Edits to a minibinder against a peroxiredoxin

The target was a thioredoxin-dependent peroxiredoxin from Alphaproteobacteria.

Target sequence: MDLARTLETLRDRHMAALDDFARQAFEEELGRLRMLRLTEESLGVGDILPDFELADSAGRTWHSMELLDSGPLVLAFFRGGWCPYCEITMAALNDARARIEALGATTVGVSPELPEHLRATVKSRGLAYPLLSDPKNAYARLCGVAYELSPDHVRIHRDRKRSLPAMHGDSTWRLPVPAVYVVEPSGRVVFAFADVDPARWPDPKDLLDALRRLAR

Starting minibinder, 69 residues: SDPIFDLLVDLAQAGAISAFFAALRAFLEYAPPDELDEAERLAREAAERDDEESRQRLRDYLRRLFEGR

Backbone model:
């Protein structure tokens, strides 16, 4: 699977279609997040995963401690169903889910969207793993993978009629960066990926390789 | 030129049907549901048969979708 080339091709087309203001705003936002070094202080290999209690699209609460009692955890952060990069990466994780389960692991996704928006995404995309609602990106912030949008980027979303506050059910303009973790039953992170570029995602083979190392 | 349908065929060959569909929707922006359904059907056939004939049918259909927009 050539996921990286697919995401890069999509980004190149999107950037080429942007007007000068939007293109500059996107480049400045990415540069700002890199200057802040957001992902250097995020949850990383060797860290203990912070506990969570988060509701899925049907209102069921999922507890990280209970998930880890049953085996390793694959935990991914997504911006939302409105994001075409996240749509592709959610789908790629879905295609890998059966192999992840065969290695004894549970897969969950996390997004700041309200449960009703998550329910629509799970149904329309046929996702076989739960998406959990993270109010105000509180859990993403605890893991160090959330950021505040710049005013120019907020304007771009408003111009496109995308109200993040409405989809999240709060007044913030926050998003998680693309991130995915493999966590062993002890709660220790054994694989970590986080990048400020929404077109960046690990090859699912890397997640499977991390899980295979645990099974030894 | 843009190798988008080669990327899509590669996803289908890998059995990544969900990613294939998500990428197709992202690259086309608009397509009638029946055209998307046919593309998915051809992608599943290519994954199952894993032969050049089924891959070429998918590639030819994708080419028509992108060129006929």
């Amino acid at each position: 699977m050539d996921l990286a080339r697919t995401l890069e091709t999509l980004r190149d087309r999107h950037m080429a279609a942007l007007d000068d203001f939007a293109r500059q705003a996107f480049e400045e936002e990415l540069g700002r997040l890199r200057m802040l070094r957001l992902t250097e202080e995020s949850l990383g290999v060797g860290d203990i995963l912070p506990d969570f209690e988060l509701a899925d699209s049907a209102g069921r609460t999922w507890h990280s401690m209970e998930l880890l009692d049953s085996g390793p955890l694959v935990l991914a952060f997504f911006r939302g169903g409105w994001c075409p990069y996240c749509e592709i990466t959610m789908a790629a994780l879905n295609d890998a889910r059966a192999r992840i389960e065969a290695l004894g692991a549970t897969t969950v996704g996390v997004s700041p969207e309200l449960p009703e928006h998550l329910r629509a995404t799970v149904k329309s995309r046929g996702l076989a793993y739960p998406l959990l609602s993270d109010p105000k990106n509180a859990y993403a912030r605890l893991c160090g993978v959330a950021y505040e949008l710049s005013p120019d980027h907020v304007r771009i979303h408003r111009d496109r009629k995308r109200s993040l506050p409405a989809m999240h059910g709060d007044s913030t303009w926050r998003l998680p960066v693309p991130a995915v973790y493999v966590v062993e039953p002890s709660g220790r992170v054994v694989f970590a990926f986080a990048d400020v570029d929404p077109a960046r995602w690990p090859d699912p083979k890397d997640l499977l390789d991390a899980l295979r190392r645990l099974a030894r | 030129s843009d190798p988008i349908f080669d990327l899509l065929v590669d996803l289908a060959q890998a059995g990544a049907i969900s990613a294939f569909f998500a990428a197709l929707r992202a690259f086309l922006e608009y397509a009638p549901p029946d055209e998307l359904d046919e593309a998915e059907r051809l992608a599943r056939e290519a994954a199952e048969r894993d032969d050049e004939e089924s891959r070429q049918r998918l590639r030819d259909y994708l080419r028509r979708l992108f060129e006929g927009r």

Every structure and binding effect described here was computed, and none was measured.

The first variant carried F27L. Its predicted affinity class was severely compromised. In the starting design, F27 on the binder's second helix lay against target T6, T9, L10 and R13, and made a backbone hydrogen bond to R13. With leucine there, the model could not place the binder reliably. Leucine is hydrophobic too, but it is shorter and branched, so it may have been a poor fit for the stretch of target helix that the flat ring covered. The starting design remained the incumbent.

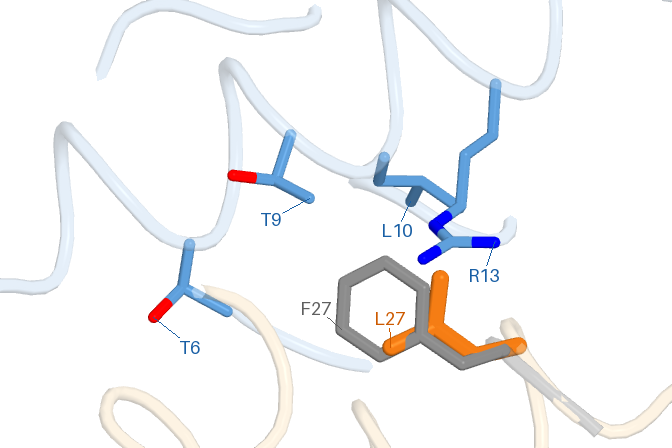
Binder edit F27L beside target T6, T9, L10 and R13, with the old side chain in gray, the new one in orange and the target's residues in blue. Here and below, any dashes link polar atoms that lie close in one sampled model; some don't hold up in repeat predictions, and the text doesn't count them.

Looked at I17L next. The predicted call was a sharp reduction in binding. I17, at the start of the binder's second helix, had only grazed target D95, yet the leucine variant had no trustworthy bound position. So faint a contact did not explain a loss of this size from exchanging one isomer for another. The edit was dropped.

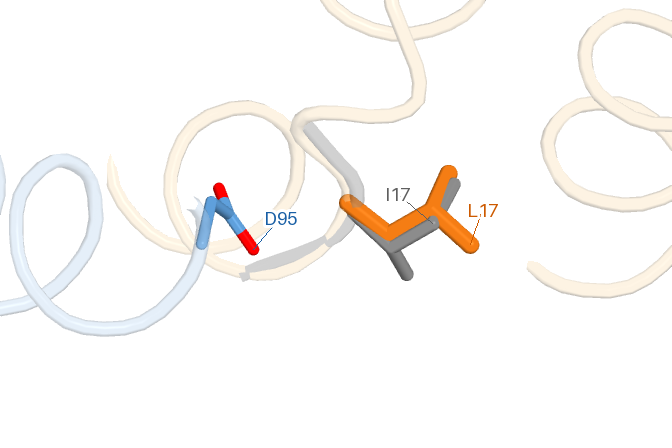
Binder edit I17L, shown with target D95.

Per the model, the combination of L7G, R25N and F27M probably impaired recognition of the target. Binder L7, on the first helix, had rested on target R5 and T9, whereas glycine offered just a backbone hydrogen bond to T6. Binder R25, on the second helix, had formed a salt bridge with target E87 while sitting near the like-charged R125, and asparagine held no lasting contact. M27 preserved the contacts of the phenylalanine.

Elsewhere, binder I4 and L11 picked up target T9 and T6 respectively, binder D10 formed a salt bridge with target R5, and binder S18 lost its hydrogen bond to target N94. Removing a hydrophobic side chain and a charge pair could both have been costly, and glycine tends to loosen a helix, but the effects could not be separated. None of these edits was kept.

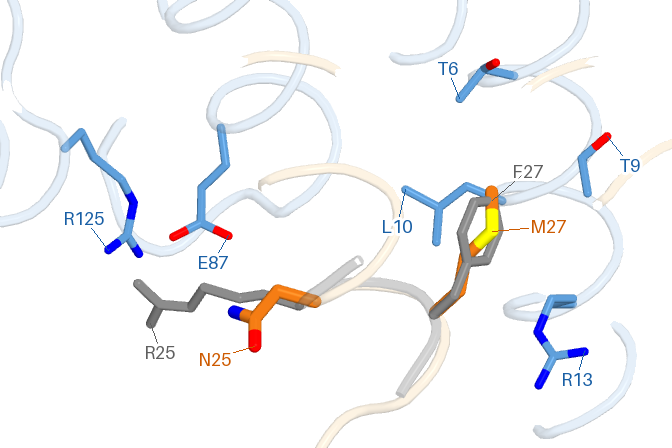
Binder edits F27M and R25N, shown with target T6, T9, L10, R13, E87 and R125.

With the incumbent as the baseline, D2R together with I4Y lowered predicted affinity for the target. Binder position 2, in the N-terminal loop, had no persistent target contact as either aspartate or arginine. On the first helix, I4 had leaned on target R13, and tyrosine reached T9 as well, so the extra contact did not account for the decline. The ring may have been too bulky, or the charge reversal may have been unfavorable at the start of a helix, where acidic residues are usually stabilizing. The pair was discarded.

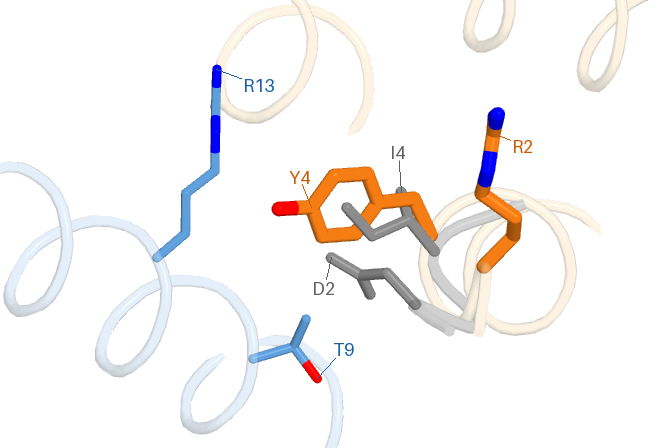
Binder edits I4Y and D2R, shown with target T9 and R13.

The binder bearing A26K was predicted to stick to the target far worse than the incumbent. A26, on the second helix, had sat against target L10, and the lysine variant yielded no dependable complex. A methyl group suits a close approach to a leucine. A long, charged side chain probably found neither room nor a partner for its charge there. Alanine stayed.

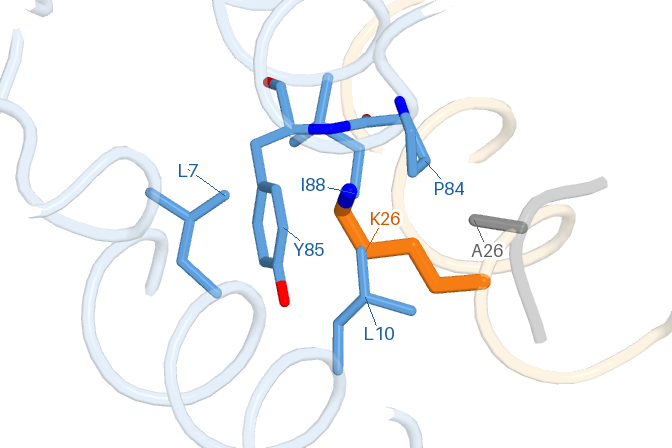
Binder edit A26K, with the variant laid onto the earlier design's pose, near target L7, L10, P84, Y85 and I88.

For R69E, the predicted affinity class was heavily compromised. This was the binder's last residue, in the C-terminal loop, and it made no sustained contact with the target before or after the edit. The contacts therefore gave no explanation, although a change in overall charge or in the binder's own interactions was conceivable. The edit was not carried forward.

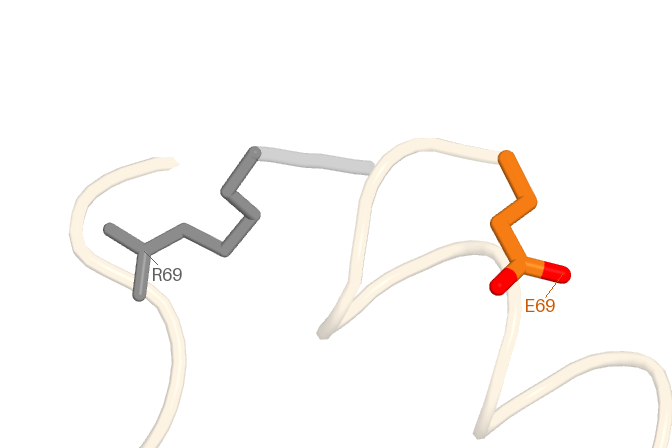
Binder edit R69E, with the old binder laid onto the new pose and no target residue near enough to draw.

Looked at L7F, and the predicted call was reduced binding. The binder adopted a different pose. Leucine on its first helix had covered target R5 and T9, while phenylalanine instead met target M1, I88 and A91. The ring may have been too large for the original seat and settled on other nonpolar groups at the expense of the overall fit. The incumbent was unchanged.

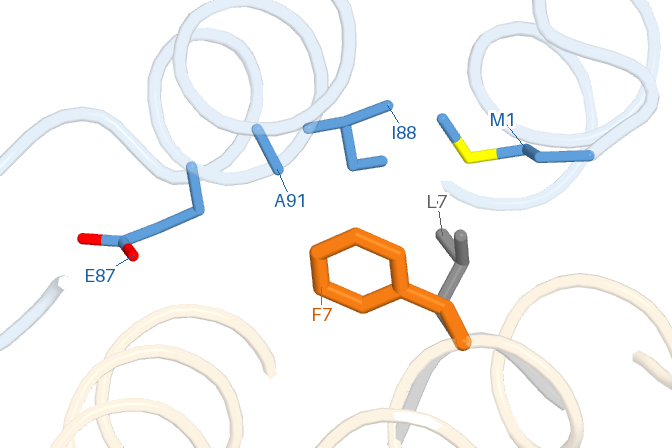
Binder edit L7F, with the old binder laid onto the new pose, near target M1, E87, I88 and A91.

Per the model, F27W probably impaired recognition of the target severely. The contacts of binder F27 with target T6, T9, L10 and R13 gave way to a complex too uncertain to interpret. Tryptophan kept the aromatic character but added a fused ring, which may have been too wide for the site. Taken with F27L, this suggested that shape mattered here as well as hydrophobicity. The edit was set aside.

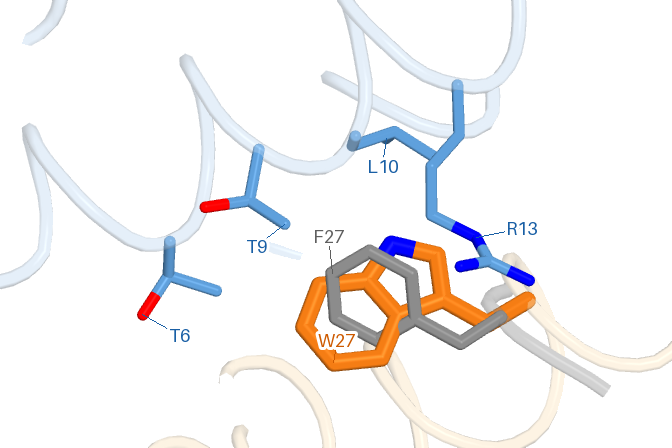
Binder edit F27W, shown with target T6, T9, L10 and R13.

Measured against the incumbent in the model, F27Y kept predicted affinity at about baseline. Tyrosine retained the packing on target T9, L10 and R13 and the backbone hydrogen bond to R13. At target T6, a hydrogen bond to the backbone replaced the packing contact. The six-membered ring apparently supplied the needed shape, and the hydroxyl was accommodated without a net gain, perhaps because its new bond only repaid the loss of water around it. F27 stayed in the incumbent.

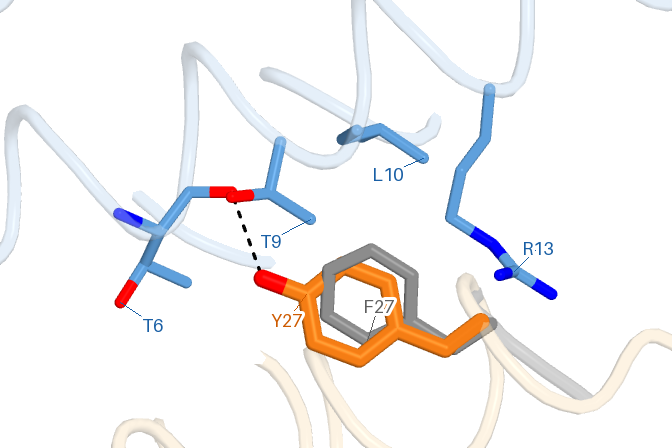
Binder edit F27Y, shown with target T6, T9, L10 and R13.

The binder bearing A14Y was expected to stick to the target about as well as the incumbent. A14, near the end of the first helix, had touched target M1. Tyrosine kept that contact and added a hydrogen bond to the M1 backbone, and binder D10 gained one to the backbone of target D2. Chain ends are often mobile, which may be why a firmer hold on the target's N-terminus brought no clear benefit. The edit was not adopted.

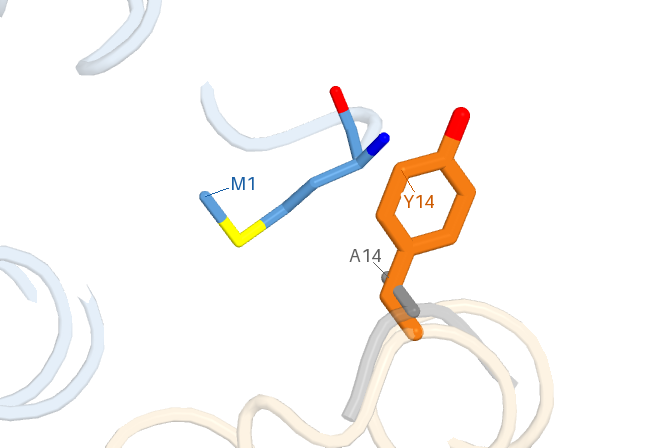
Binder edit A14Y, shown with target M1.

For I4A, L7I and A19M together, the predicted affinity class was improved. On the binder's first helix, I4 had packed against target R13, and alanine only brushed T9 and R13. I7 held the leucine's contacts with target R5 and T9 and added T6. On the second helix, A19 had lain against target A91 and A92 with a backbone hydrogen bond to D95. Methionine kept all of this and extended to target L3 and T6. Binder D10 also gained a salt bridge with target R5, while binder A16 lost its packing on D95 and binder F27 lost its packing on T6.

A flexible, nonpolar methionine seemed well suited to spanning the gap between the two target helices, and the smaller residue at position 4 may have let the binder settle closer. No edit was tested alone, so the credit belonged to the set. This variant became the incumbent.

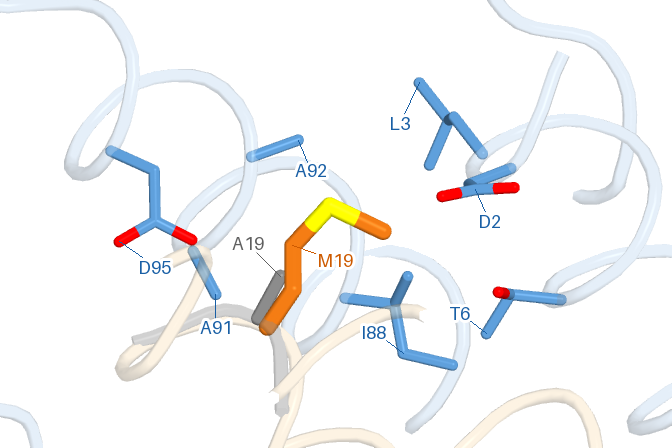
Binder edit A19M, shown with target D2, L3, T6, I88, A91, A92 and D95.

Looked at A16Y with I17R. The predicted call was essentially no effect on binding. Binder A16, in the loop between the first two helices, had been only marginally in touch with target D95, and tyrosine packed on both D95 and M1. Arginine at position 17 skimmed D95 as isoleucine had, forming no salt bridge despite the opposite charges. As with A14Y, added contact with target M1 came without a predicted gain. Why position 17 accepted arginine here but not leucine earlier remained unclear. Neither edit was retained.

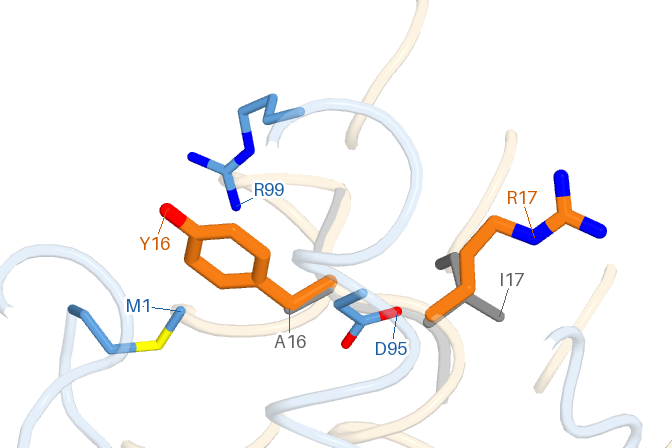
Binder edits A16Y and I17R, shown with target M1, D95 and R99.

Per the model, P32T probably enhanced recognition of the target. Position 32 lay in a binder loop after the second helix, and neither proline nor threonine engaged the target steadily, so contacts did not explain the gain. Threonine frees the backbone from proline's ring and can cap a helix, which might have helped the binder's own fold. The edit was carried into the new incumbent.

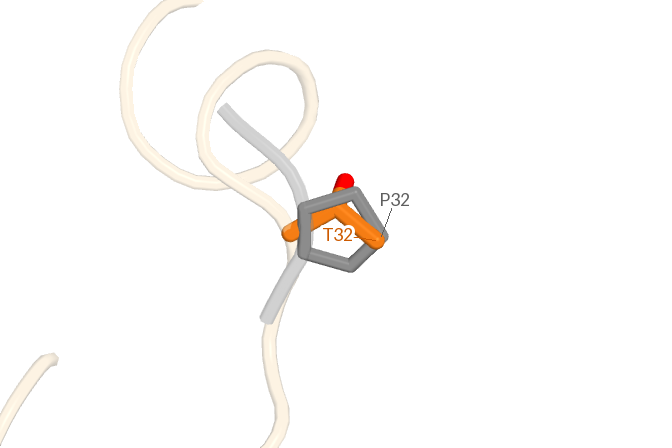
Binder edit P32T, with no target residue near enough to draw.

With that incumbent as the baseline, L11N, M19Q and F21M lowered predicted affinity for the target. On the binder's first helix, L11 had lightly touched target T6, and asparagine lightly touched M1 instead. Q19 packed on target M1 and D95 and hydrogen-bonded to D95, but gave up the methionine's packing on L3, T6, A91 and A92. Position 21, on the second helix, had no stable target contact in either form. Binder D6 gained a salt bridge with target R5.

Glutamine is about as long as methionine, but its polar tip is less suited to a largely nonpolar patch. That was a plausible cause of the decline, though L11N or F21M could have contributed. The set was rejected.

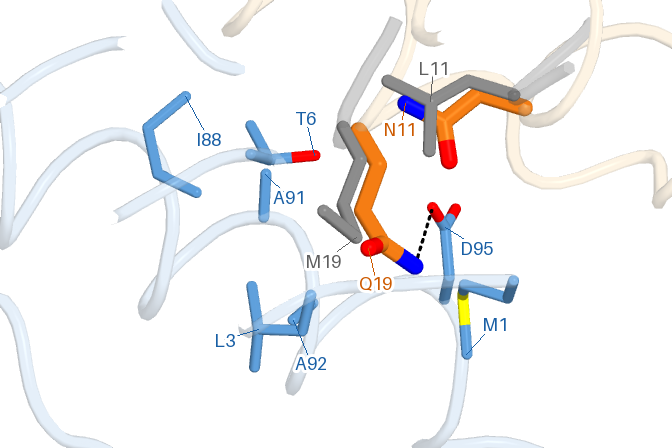
Binder edits M19Q and L11N, shown with target M1, L3, T6, I88, A91, A92 and D95.

The binder bearing F5I and F21M was predicted to stick to the target better than the incumbent. Position 5 on the first helix and position 21 on the second made no consistent target contact before or after, so the interface offered no direct explanation. Replacing the rings with aliphatic side chains may have adjusted how the binder's helices packed together. The result made F21M a less likely cause of the previous decline, without showing which edit helped here. Both were kept.

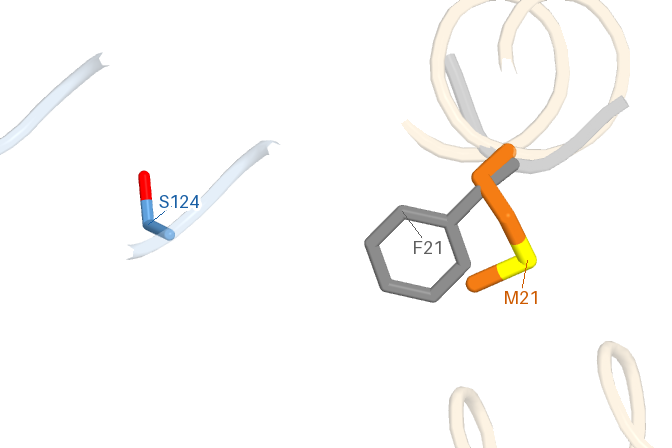
Binder edit F21M, shown with target S124.

This last variant was the best overall, carrying I4A, F5I, L7I, A19M, F21M and P32T. It was predicted to bind far better than the starting design, and its interface was modelled with confidence.

Final sequence: SDPAIDILVDLAQAGAISMFMAALRAFLEYATPDELDEAERLAREAAERDDEESRQRLRDYLRRLFEGR

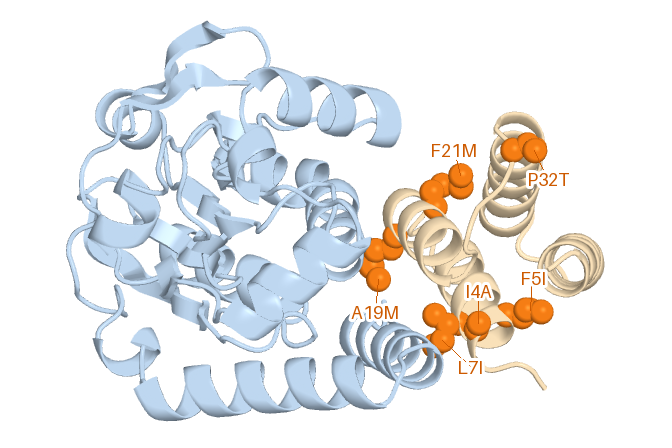
The whole final complex, with the target in pale blue, the binder in pale orange and the side chains that differ from the start as orange spheres.

The predictions favored a binder whose second helix carried most of the interface. At binder position 27 they favored phenylalanine or tyrosine against target T9, L10 and R13. Small side chains fitted the close approaches, with binder A26 on target L10 and A22 on I88, although position 22 was never varied. Position 19 appeared to suit a long, nonpolar residue such as methionine, reaching target L3, A91 and A92 while its backbone bonded to D95. Binder S18, also never varied, supplied hydrogen bonds to target N94 and D95.

On the binder's first helix, the favored design placed alanine at position 4 against target R13, a medium aliphatic residue at 7 against R5 and T6, and aspartate at 10 in a salt bridge with R5. Binder R25 ended up against target R125 without its original salt bridge to E87, so that charge pair did not appear essential.

The predictions argued against leucine or tryptophan at binder position 27, lysine at 26, phenylalanine at 7, leucine at 17 and glutamate at 69. Glycine at 7, tyrosine at 4 and glutamine at 19 were suspect, but appeared only alongside other edits. Extra contact with the target's N-terminus earned no clear gain, whereas edits away from the interface shifted predicted binding in both directions, so the rest of the binder also deserved attention.